A tyrosine on one of the target's helices marks this site, which also takes in a stretch of strand and several charged side chains. The target is a ubiquitin-like domain-containing protein from Archelosauria, possibly a single domain of it, and the binder is a nanobody. Every structure and binding outcome here comes from computation rather than experiment.

Target sequence: MDTLRRSLSRWKRYHIKVHLADEDLMMPLTVKPRDTVMDLRAYLVREGVTSWKKTFYYNSRQLEEHETLKEANIQNGSVLLLVSNKR

Starting binder: ELQLVESGGGLVQAGGSLTVSCAASGDISSFGPMGWSRQAPGKERELVAEINFAGRATYADTVKGRFTISRDNAKNTLYLQMNSLKPEDTAMYYCAAKEATIDYFDYNHWGQGTQVTVSG

Computed backbone of the complex, before any changes:
């Protein structure tokens, strides 16, 4: 049991939500601590729900593309904000 | 555990229309993309339509212009409106879901299916 738990913890996943502020929509997303903000953006761009013009925020701080979710202190249950920089 | 239950299948004449539905319940909070696949006897399962959580839909070429997928996130229900049905659309239709994850993997949750039979 411990070996299986250790194996699963290496694949640990966080269930977060991305608040698409422009659409007022709470999108669920499963991520890993080592994913970067750039990885998140790439997925959401592929899904057609964001563009390079939108900015991620967490706890009122603008997230940088290269930082990992762990570095941003994002964890299971976190809600990220995605806001358009239009104009 | 996520549970998917299809309904609305039946017998319809060629040229007719039919809507199938999929009710999702249980542990739904981590699932984003949903879709419809179909399988006719002796053939491989084919993804027919998919829709992401934001409502962006894509379709197989064989059904483009005839089928419309939609979802009601408040009711956790997925729909497939099928118009201009042809005998070759005869199949068991399956509802599918997968986690909204950055790691790409195939649909891993499936319903039991609902039979659509197009005569004529």
């Amino acid at each position: 049991m411990d070996t299986l738990r250790r194996s699963l913890s290496r694949w640990k996943r966080y269930h977060i939500k991305v608040h698409l502020a422009d659409e007022d929509l709470m999108m669920p997303l499963t991520v890993k601590p080592r994913d970067t903000v750039m990885d998140l953006r790439a997925y959401l761009v592929r899904e057609g729900v964001t563009s390079w013009k939108k900015t991620f925020y967490y706890n009122s701080r603008q997230l940088e593309e290269h930082e990992t979710l762990k570095e941003a202190n994002i964890q299971n249950g976190s809600v990220l904000l995605l806001v358009s920089n239009k104009r | 555990e996520l549970q998917l239950v299809e309904s609305g299948g039946g017998l319809v004449q060629a040229g007719g229309s039919l809507t199938v539905s999929c009710a999702a319940s249980g542990d739904i909070s981590s699932f984003g993309p949903m879709g419809w696949s179909r399988q006719a006897p002796g053939k491989e399962r084919e993804l027919v339509a998919e829709i992401n959580f934001a409502g962006r839909a894509t379709y197989a070429d064989t059904v483009k212009g005839r089928f419309t997928i939609s979802r009601d996130n408040a009711k956790n229900t997925l729909y497939l409106q099928m118009n201009s049905l042809k005998p070759e659309d005869t199949a068991m239709y399956y509802c599918a879901a997968k986690e909204a994850t950055i790691d790409y993997f195939d649909y891993n949750h499936w319903g039991q299916g609902t039979q659509v039979t197009v005569s004529g």

Numbering runs sequentially along each chain, not by an antibody scheme. All replacements are in the binder.

## Mutant 1

Problem: Binder R56, in CDR2, only grazes target E47 and G48. Is the predicted effect of R to F at position 56 on affinity positive, negative, or null?

Solution: Null, so the starting design remains the running best. The ring rests against target G48, apparently adding little.

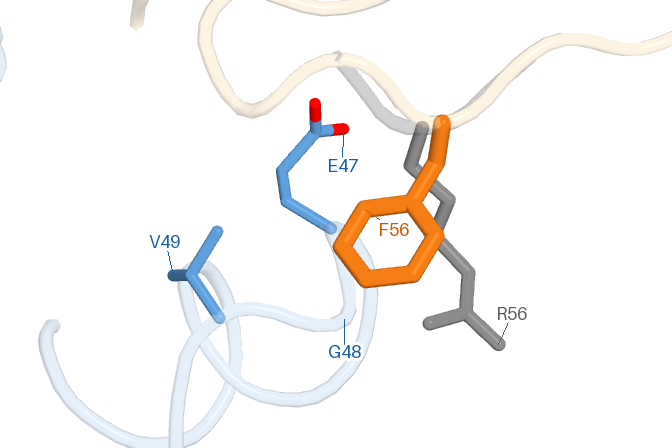
R to F at position 56 near target E47, G48 and V49, with the old side chain gray, the new one orange and target residues blue. Dashes in these pictures mark polar contacts in a single prediction; the discussion ignores those that don't recur across predictions.

## Mutant 2

Problem: Binder F53, in CDR2, lies against target strand residues L25, M27 and P28. Binder I102, in CDR3, nestles among target D35, D39, L40 and Y43. How do F to K at position 53 and I to Y at position 102 affect predicted recognition?

Solution: Recognition suffers greatly, and no reliable pose emerges. A charge on a nonpolar patch, a bulky ring in a tight space, or both may be responsible.

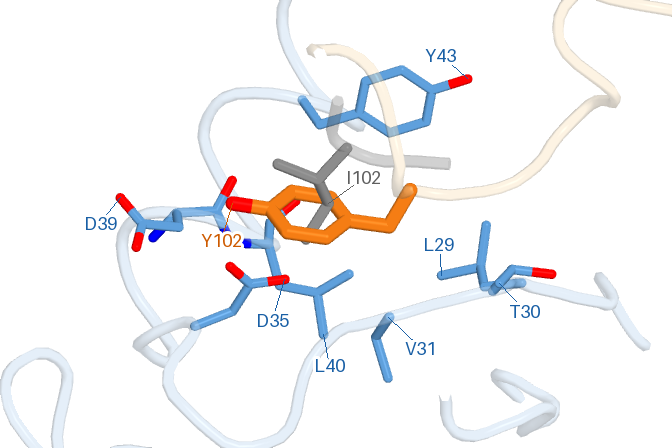
I to Y at position 102, with target D35, D39, L40 and Y43.

## Mutant 3

Problem: Binder T101, in CDR3, brushes target L29, T30 and Y43. Is the binder predicted to bind better with T to D at position 101?

Solution: Yes, and this mutant becomes the running best. D101 meets target T30 and forms a salt bridge with target R13, which binder E99 gives up. Binder K98 now pairs with target E47, binder F53 reaches target M26, and binder I102 gains a backbone hydrogen bond with target T30. The gain may reflect a better-seated loop as a whole.

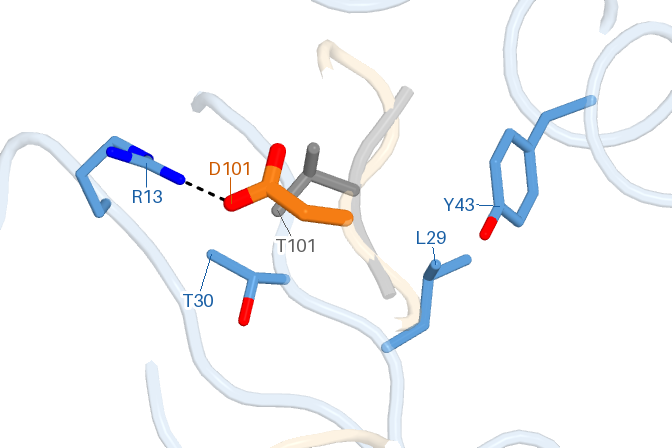
T to D at position 101, with target R13, L29, T30 and Y43.

## Mutant 4

Problem: Binder D101 engages target R13 and T30, while binder I102 bonds to the T30 backbone and contacts target V31, D35, D39, L40 and Y43. What is the verdict on D to M at position 101 with I to L at position 102?

Solution: Unfavourable, with weaker predicted binding. M101 touches both partners without a salt bridge, and L102 loses V31 and the backbone bond. The newly gained contacts with target M26 and E47 also go. Either replacement could be the cause.

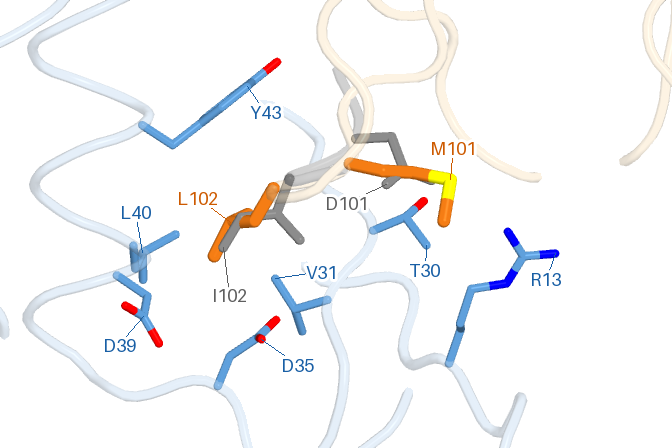
D to M at position 101 and I to L at position 102, with target R13, T30, V31 and Y43.

## Mutant 5

Problem: Binder D101 pairs with target R13 and leans on target T30. Is predicted binding lower or higher after D to N at position 101?

Solution: Neither; it is essentially the same, and D101 stays. The similarly shaped asparagine keeps T30 but loses the salt bridge, suggesting that the charge is dispensable.

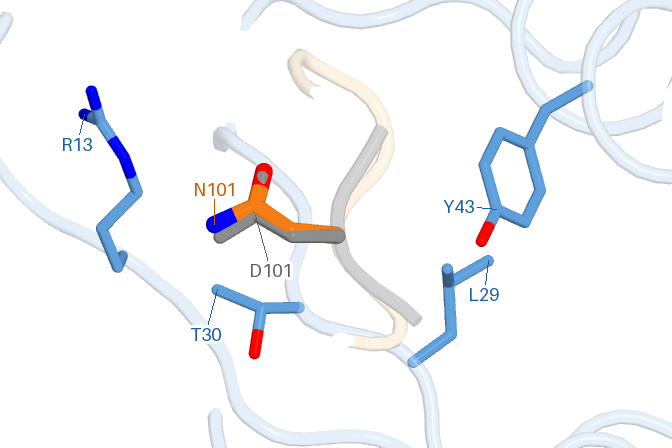
D to N at position 101, with target R13 and T30.

## Mutant 6

Problem: Binder D101 reaches target R13 and T30 with a short acidic side chain. Following D to E at position 101, how does the binder compare with the running best?

Solution: It is predicted to bind worse. E101 keeps both contacts, but binder K98 loses its salt bridge with target E47. The extra methylene probably shifts the loop.

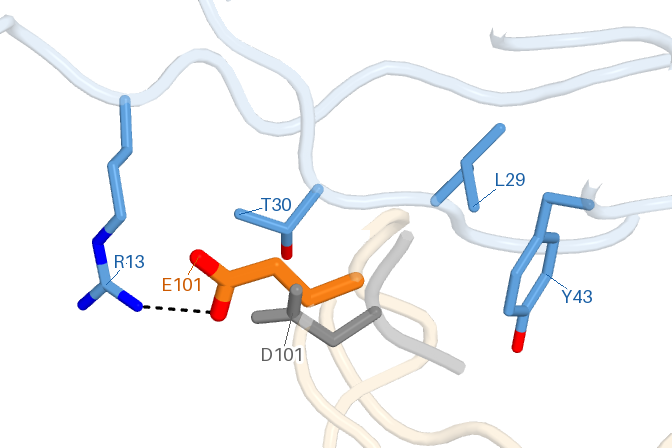
D to E at position 101, with target R13 and T30.

## Mutant 7

Problem: Binder R56 skims target G48, and binder D101 contacts target R13 and T30. Is the predicted effect of R to S at position 56 with D to Y at position 101 positive, negative, or null?

Solution: Strongly negative. With no dependable pose, contacts cannot explain it. Tyrosine may be too large here, though its effect is not isolated.

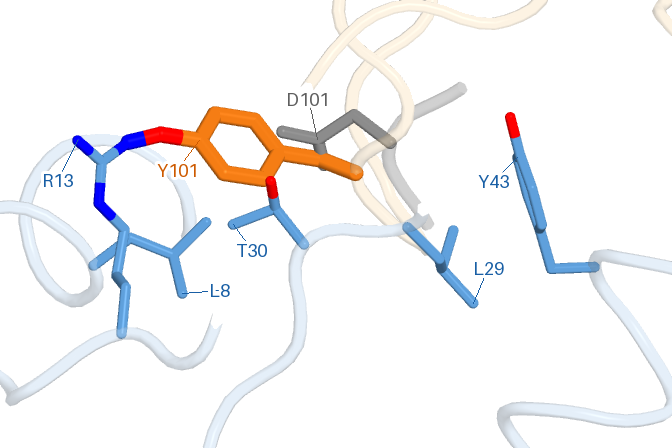
D to Y at position 101, with target L8, R13 and T30.

## Mutant 8

Problem: Binder A100, in CDR3, sits against target L29 and shares a backbone hydrogen bond with target T30. Is binding expected to be better with A to G at position 100?

Solution: No, worse. G100 keeps the bond but loses L29, and binder I102 trades target D39 and L40 for L29. The alanine methyl seems to help position the loop.

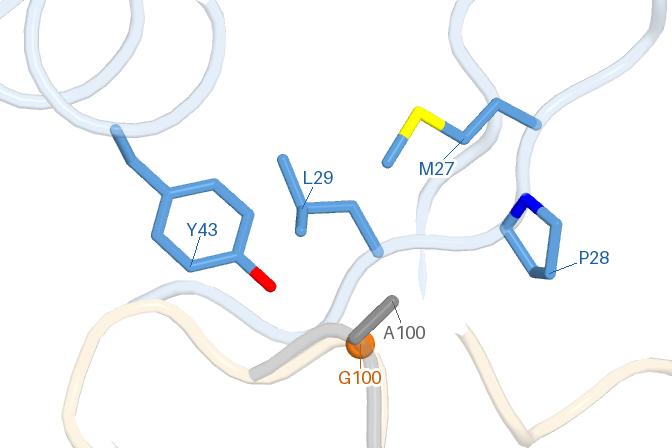
A to G at position 100, with target M27, P28, L29 and Y43.

## Mutant 9

Problem: Binder S30, in CDR1, lightly touches target P28 and T30. What is the verdict on S to V at position 30?

Solution: Neutral: predicted binding is about the same, and S30 stays. Valine only grazes P28, probably burying too little surface to matter.

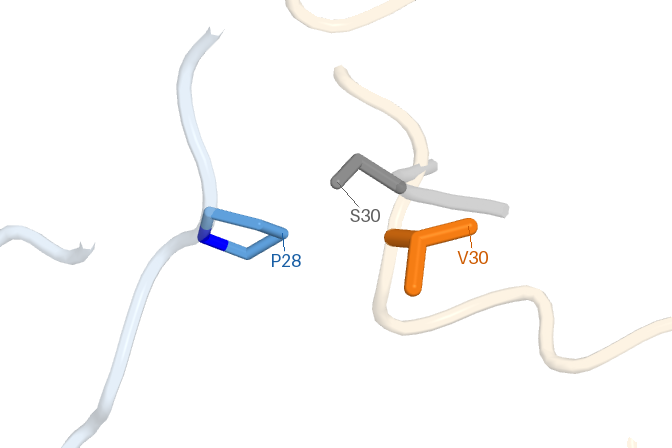
S to V at position 30 near target P28, with the old binder laid onto the new pose.

## Mutant 10

Problem: Binder P33, in CDR1, rests against E47 on the target helix. Is predicted binding lower or higher after P to R at position 33?

Solution: Much higher, and this mutant becomes the running best. R33 forms a salt bridge with E47. The likely benefit is a complementary charge that proline cannot supply.

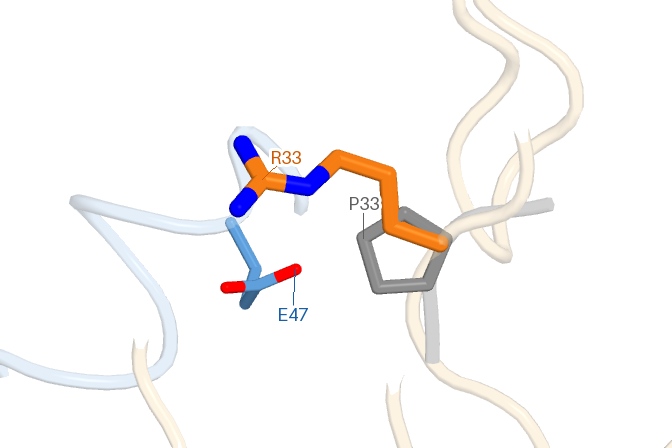
P to R at position 33, with target E47.

## Mutant 11

Problem: Binder I102 bonds to the target T30 backbone and fits among target V31, D35, D39, L40 and Y43. Following I to N at position 102, how does the binder compare with the running best?

Solution: It is predicted to bind far worse. N102 keeps the backbone bond and V31, and hydrogen-bonds to D35, but loses the helix residues D39, L40 and Y43. A polar bond apparently cannot replace that nonpolar packing.

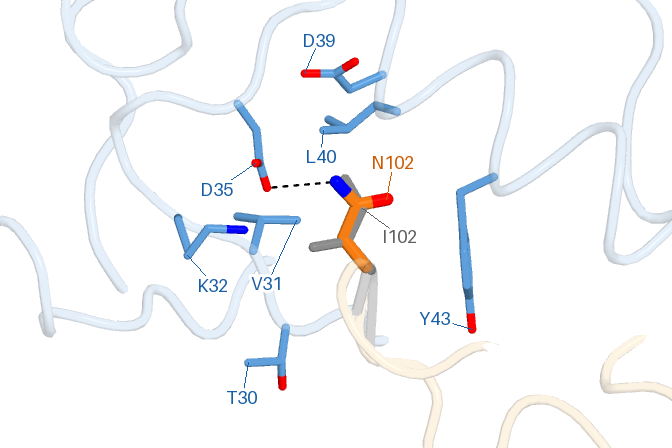
I to N at position 102, with target V31, D35, D39, L40 and Y43.

## Mutant 12

Problem: Binder A100 and I102 both bond to the target T30 backbone, while touching target L29 and the helix, respectively. How do A to G at position 100 and I to P at position 102 affect predicted recognition?

Solution: Recognition suffers severely, leaving no trustworthy pose. Proline lacks a backbone NH and may disrupt the pairing with T30, compounding the cost of glycine seen earlier.

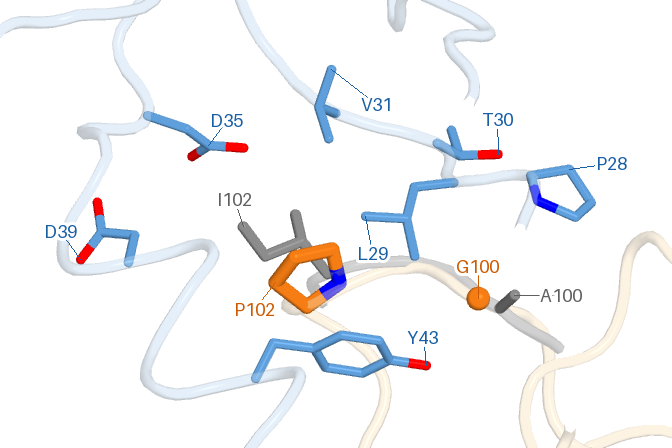
A to G at position 100 and I to P at position 102, with target L29, T30 and Y43.

## Mutant 13

Problem: Binder F53 covers target L25 through P28. Binder D101 contacts target R13 and T30, and its backbone now bonds to target Y43. Is the predicted effect of F to L at position 53 with D to G at position 101 positive, negative, or null?

Solution: Strongly negative. L53 retains only M27 and G101 only the Y43 bond, although binder Y104 picks up T30. Reduced strand coverage and a looser loop may both contribute.

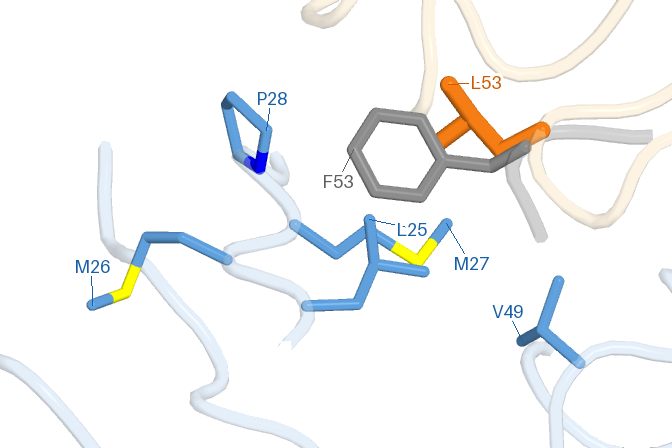
F to L at position 53, with target L25, M26, M27 and P28.

## Mutant 14

Problem: With binder R33 now present, D101 contacts target R13, T30 and Y43. Is the binder predicted to bind better with D to N at position 101?

Solution: No, about the same, so D101 stays. N101 keeps T30 and Y43 without the salt bridge, and R33 gains a hydrogen bond to the target R46 backbone. Shape again seems to outweigh charge.

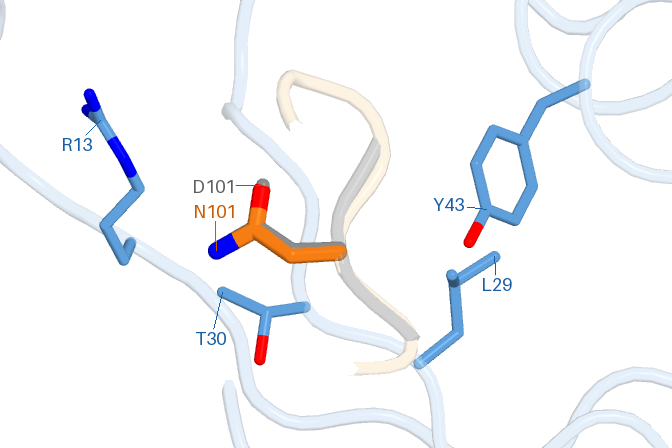
D to N at position 101, with target R13, T30 and Y43.

## Mutant 15

Problem: Binder E99, in CDR3, makes only glancing contact with target Y43. What is the verdict on E to V at position 99?

Solution: Neutral, with modelled binding essentially unchanged, and E99 stays. Valine also just skims Y43, suggesting that this side chain now contributes little.

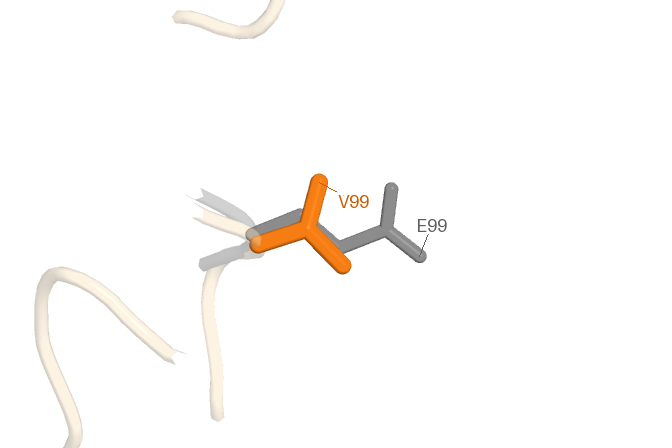
E to V at position 99, with no target residue close enough to draw.

## Mutant 16

Problem: Binder R56 now hydrogen-bonds to the target G48 backbone, and binder D101 engages target R13, T30 and Y43. Is predicted binding lower or higher after R to F at position 56 and D to S at position 101?

Solution: Lower. F56 finds no lasting contact, S101 keeps only the Y43 bond, and binder I102 loses target D39. Serine is a plausible cause, since F56 alone is neutral in the starting design, but losing the G48 bond could also matter.

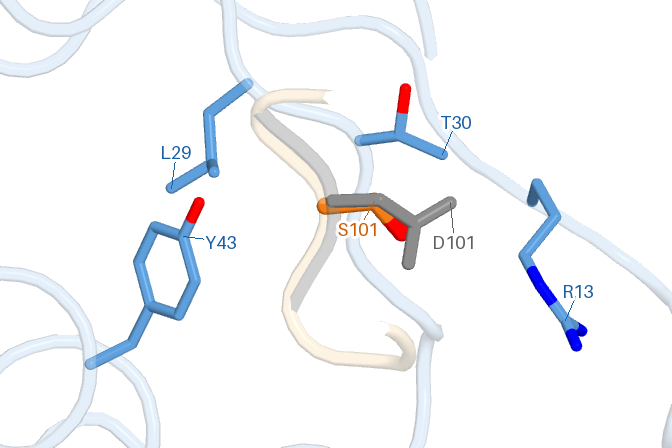
D to S at position 101, with target R13, T30 and Y43.

## Mutant 17

Problem: In CDR3, binder D103 forms salt bridges with target R13 and K32, and binder F105 lies against target R46. Following D to E at position 103 and F to N at position 105, how does the binder compare with the running best?

Solution: It is predicted to bind worse. E103 bridges only to K32, N105 scarcely reaches R46, and binder K98 loses its salt bridge with target E47. The longer acid, the missing ring, or both could account for this.

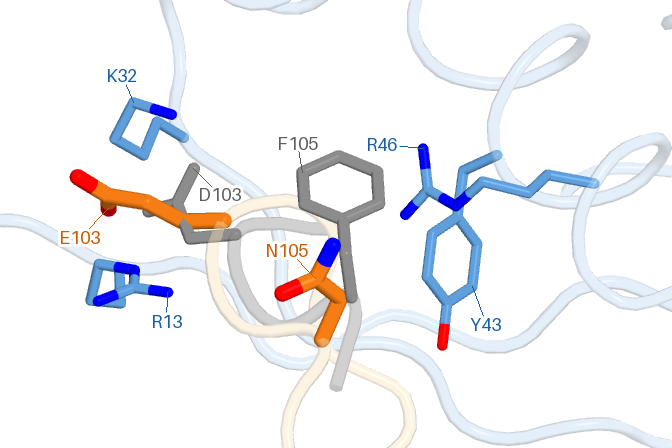
D to E at position 103 and F to N at position 105, with target R13, K32 and R46.

## Mutant 18

Problem: Binder G32, in CDR1, brushes target M27 and E47, while binder A54, in CDR2, grazes target L25 and V49. How do G to S at position 32 and A to L at position 54 affect predicted recognition?

Solution: Recognition improves, and this mutant becomes the running best. S32 hydrogen-bonds to target Y43 and E47, and L54 settles against target E23 and V49. Binder R33 also presses against E47, and binder F53 reaches target L20. Both larger side chains appear to fill spare room, but neither can be credited alone.

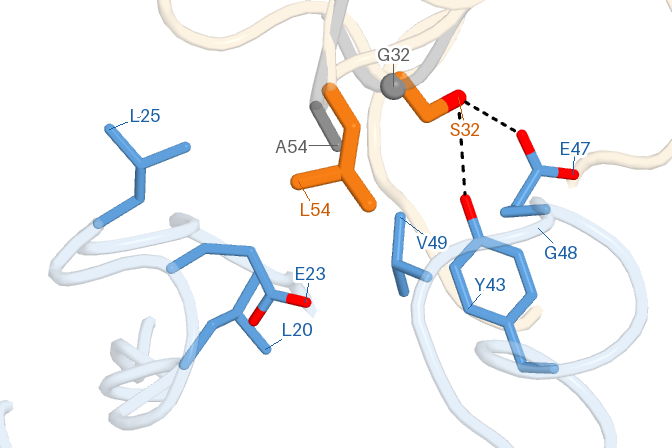
G to S at position 32 and A to L at position 54, with target E23, Y43, E47 and V49.

## Mutant 19

Problem: Binder D101 still contacts target R13, T30 and Y43. Is the predicted effect of D to Q at position 101 on affinity positive, negative, or null?

Solution: Negative. Q101 keeps T30 and Y43 but loses the salt bridge. Binder I102 loses target D39, while binder D103 stops packing against target K32 and lies near the like-charged target D35. Because asparagine is tolerated and glutamate is not, extra length is the likelier cause than lost charge.

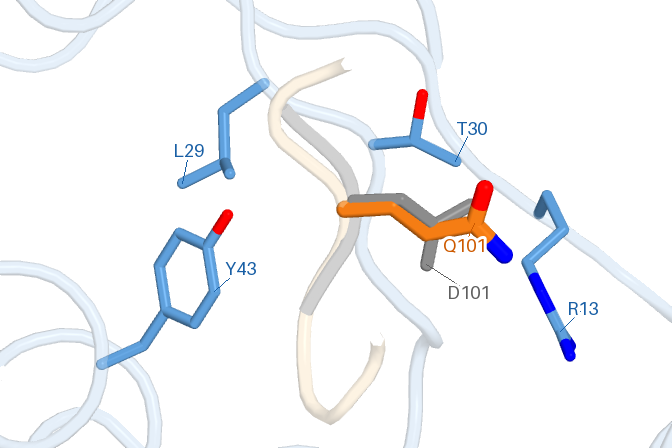
D to Q at position 101, with target R13, T30 and Y43.

## What the target wants

The overall best is mutant 18, predicted to bind far better than the start. It carries G to S at position 32, P to R at position 33, A to L at position 54 and T to D at position 101.

Final binder: ELQLVESGGGLVQAGGSLTVSCAASGDISSFSRMGWSRQAPGKERELVAEINFLGRATYADTVKGRFTISRDNAKNTLYLQMNSLKPEDTAMYYCAAKEADIDYFDYNHWGQGTQVTVSG

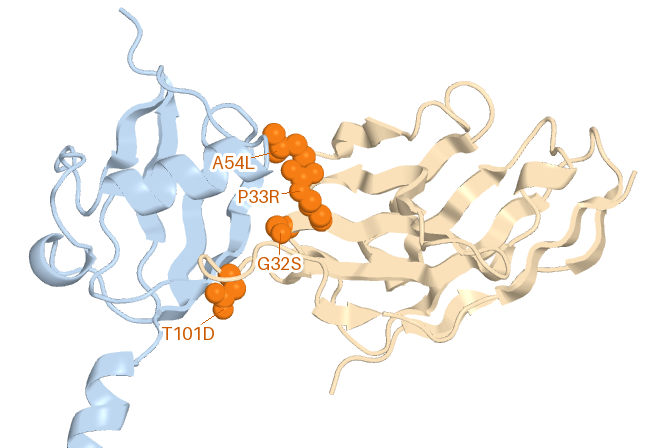
The final complex, with the target pale blue, the binder pale orange and side chains that differ from the start as orange spheres.

The predictions favour a CDR3 that pairs its backbone with target T30, using alanine at position 100 against target L29 and isoleucine at 102 against the helix. Between them, position 101 suits the compact shape of aspartate or asparagine. Binder D103 and F105, tested only together, are worth keeping opposite the target's basic residues.

Elsewhere, they favour arginine at binder position 33 to pair with target E47, and serine at 32 together with leucine at 54. Phenylalanine at 53 covers the target's nonpolar strand, although it is never replaced alone. Binder positions 30, 56 and 99 tolerate the single replacements tried.

The predictions argue against glycine at position 100, longer side chains at 101, and giving up the nonpolar packing or backbone bond at 102.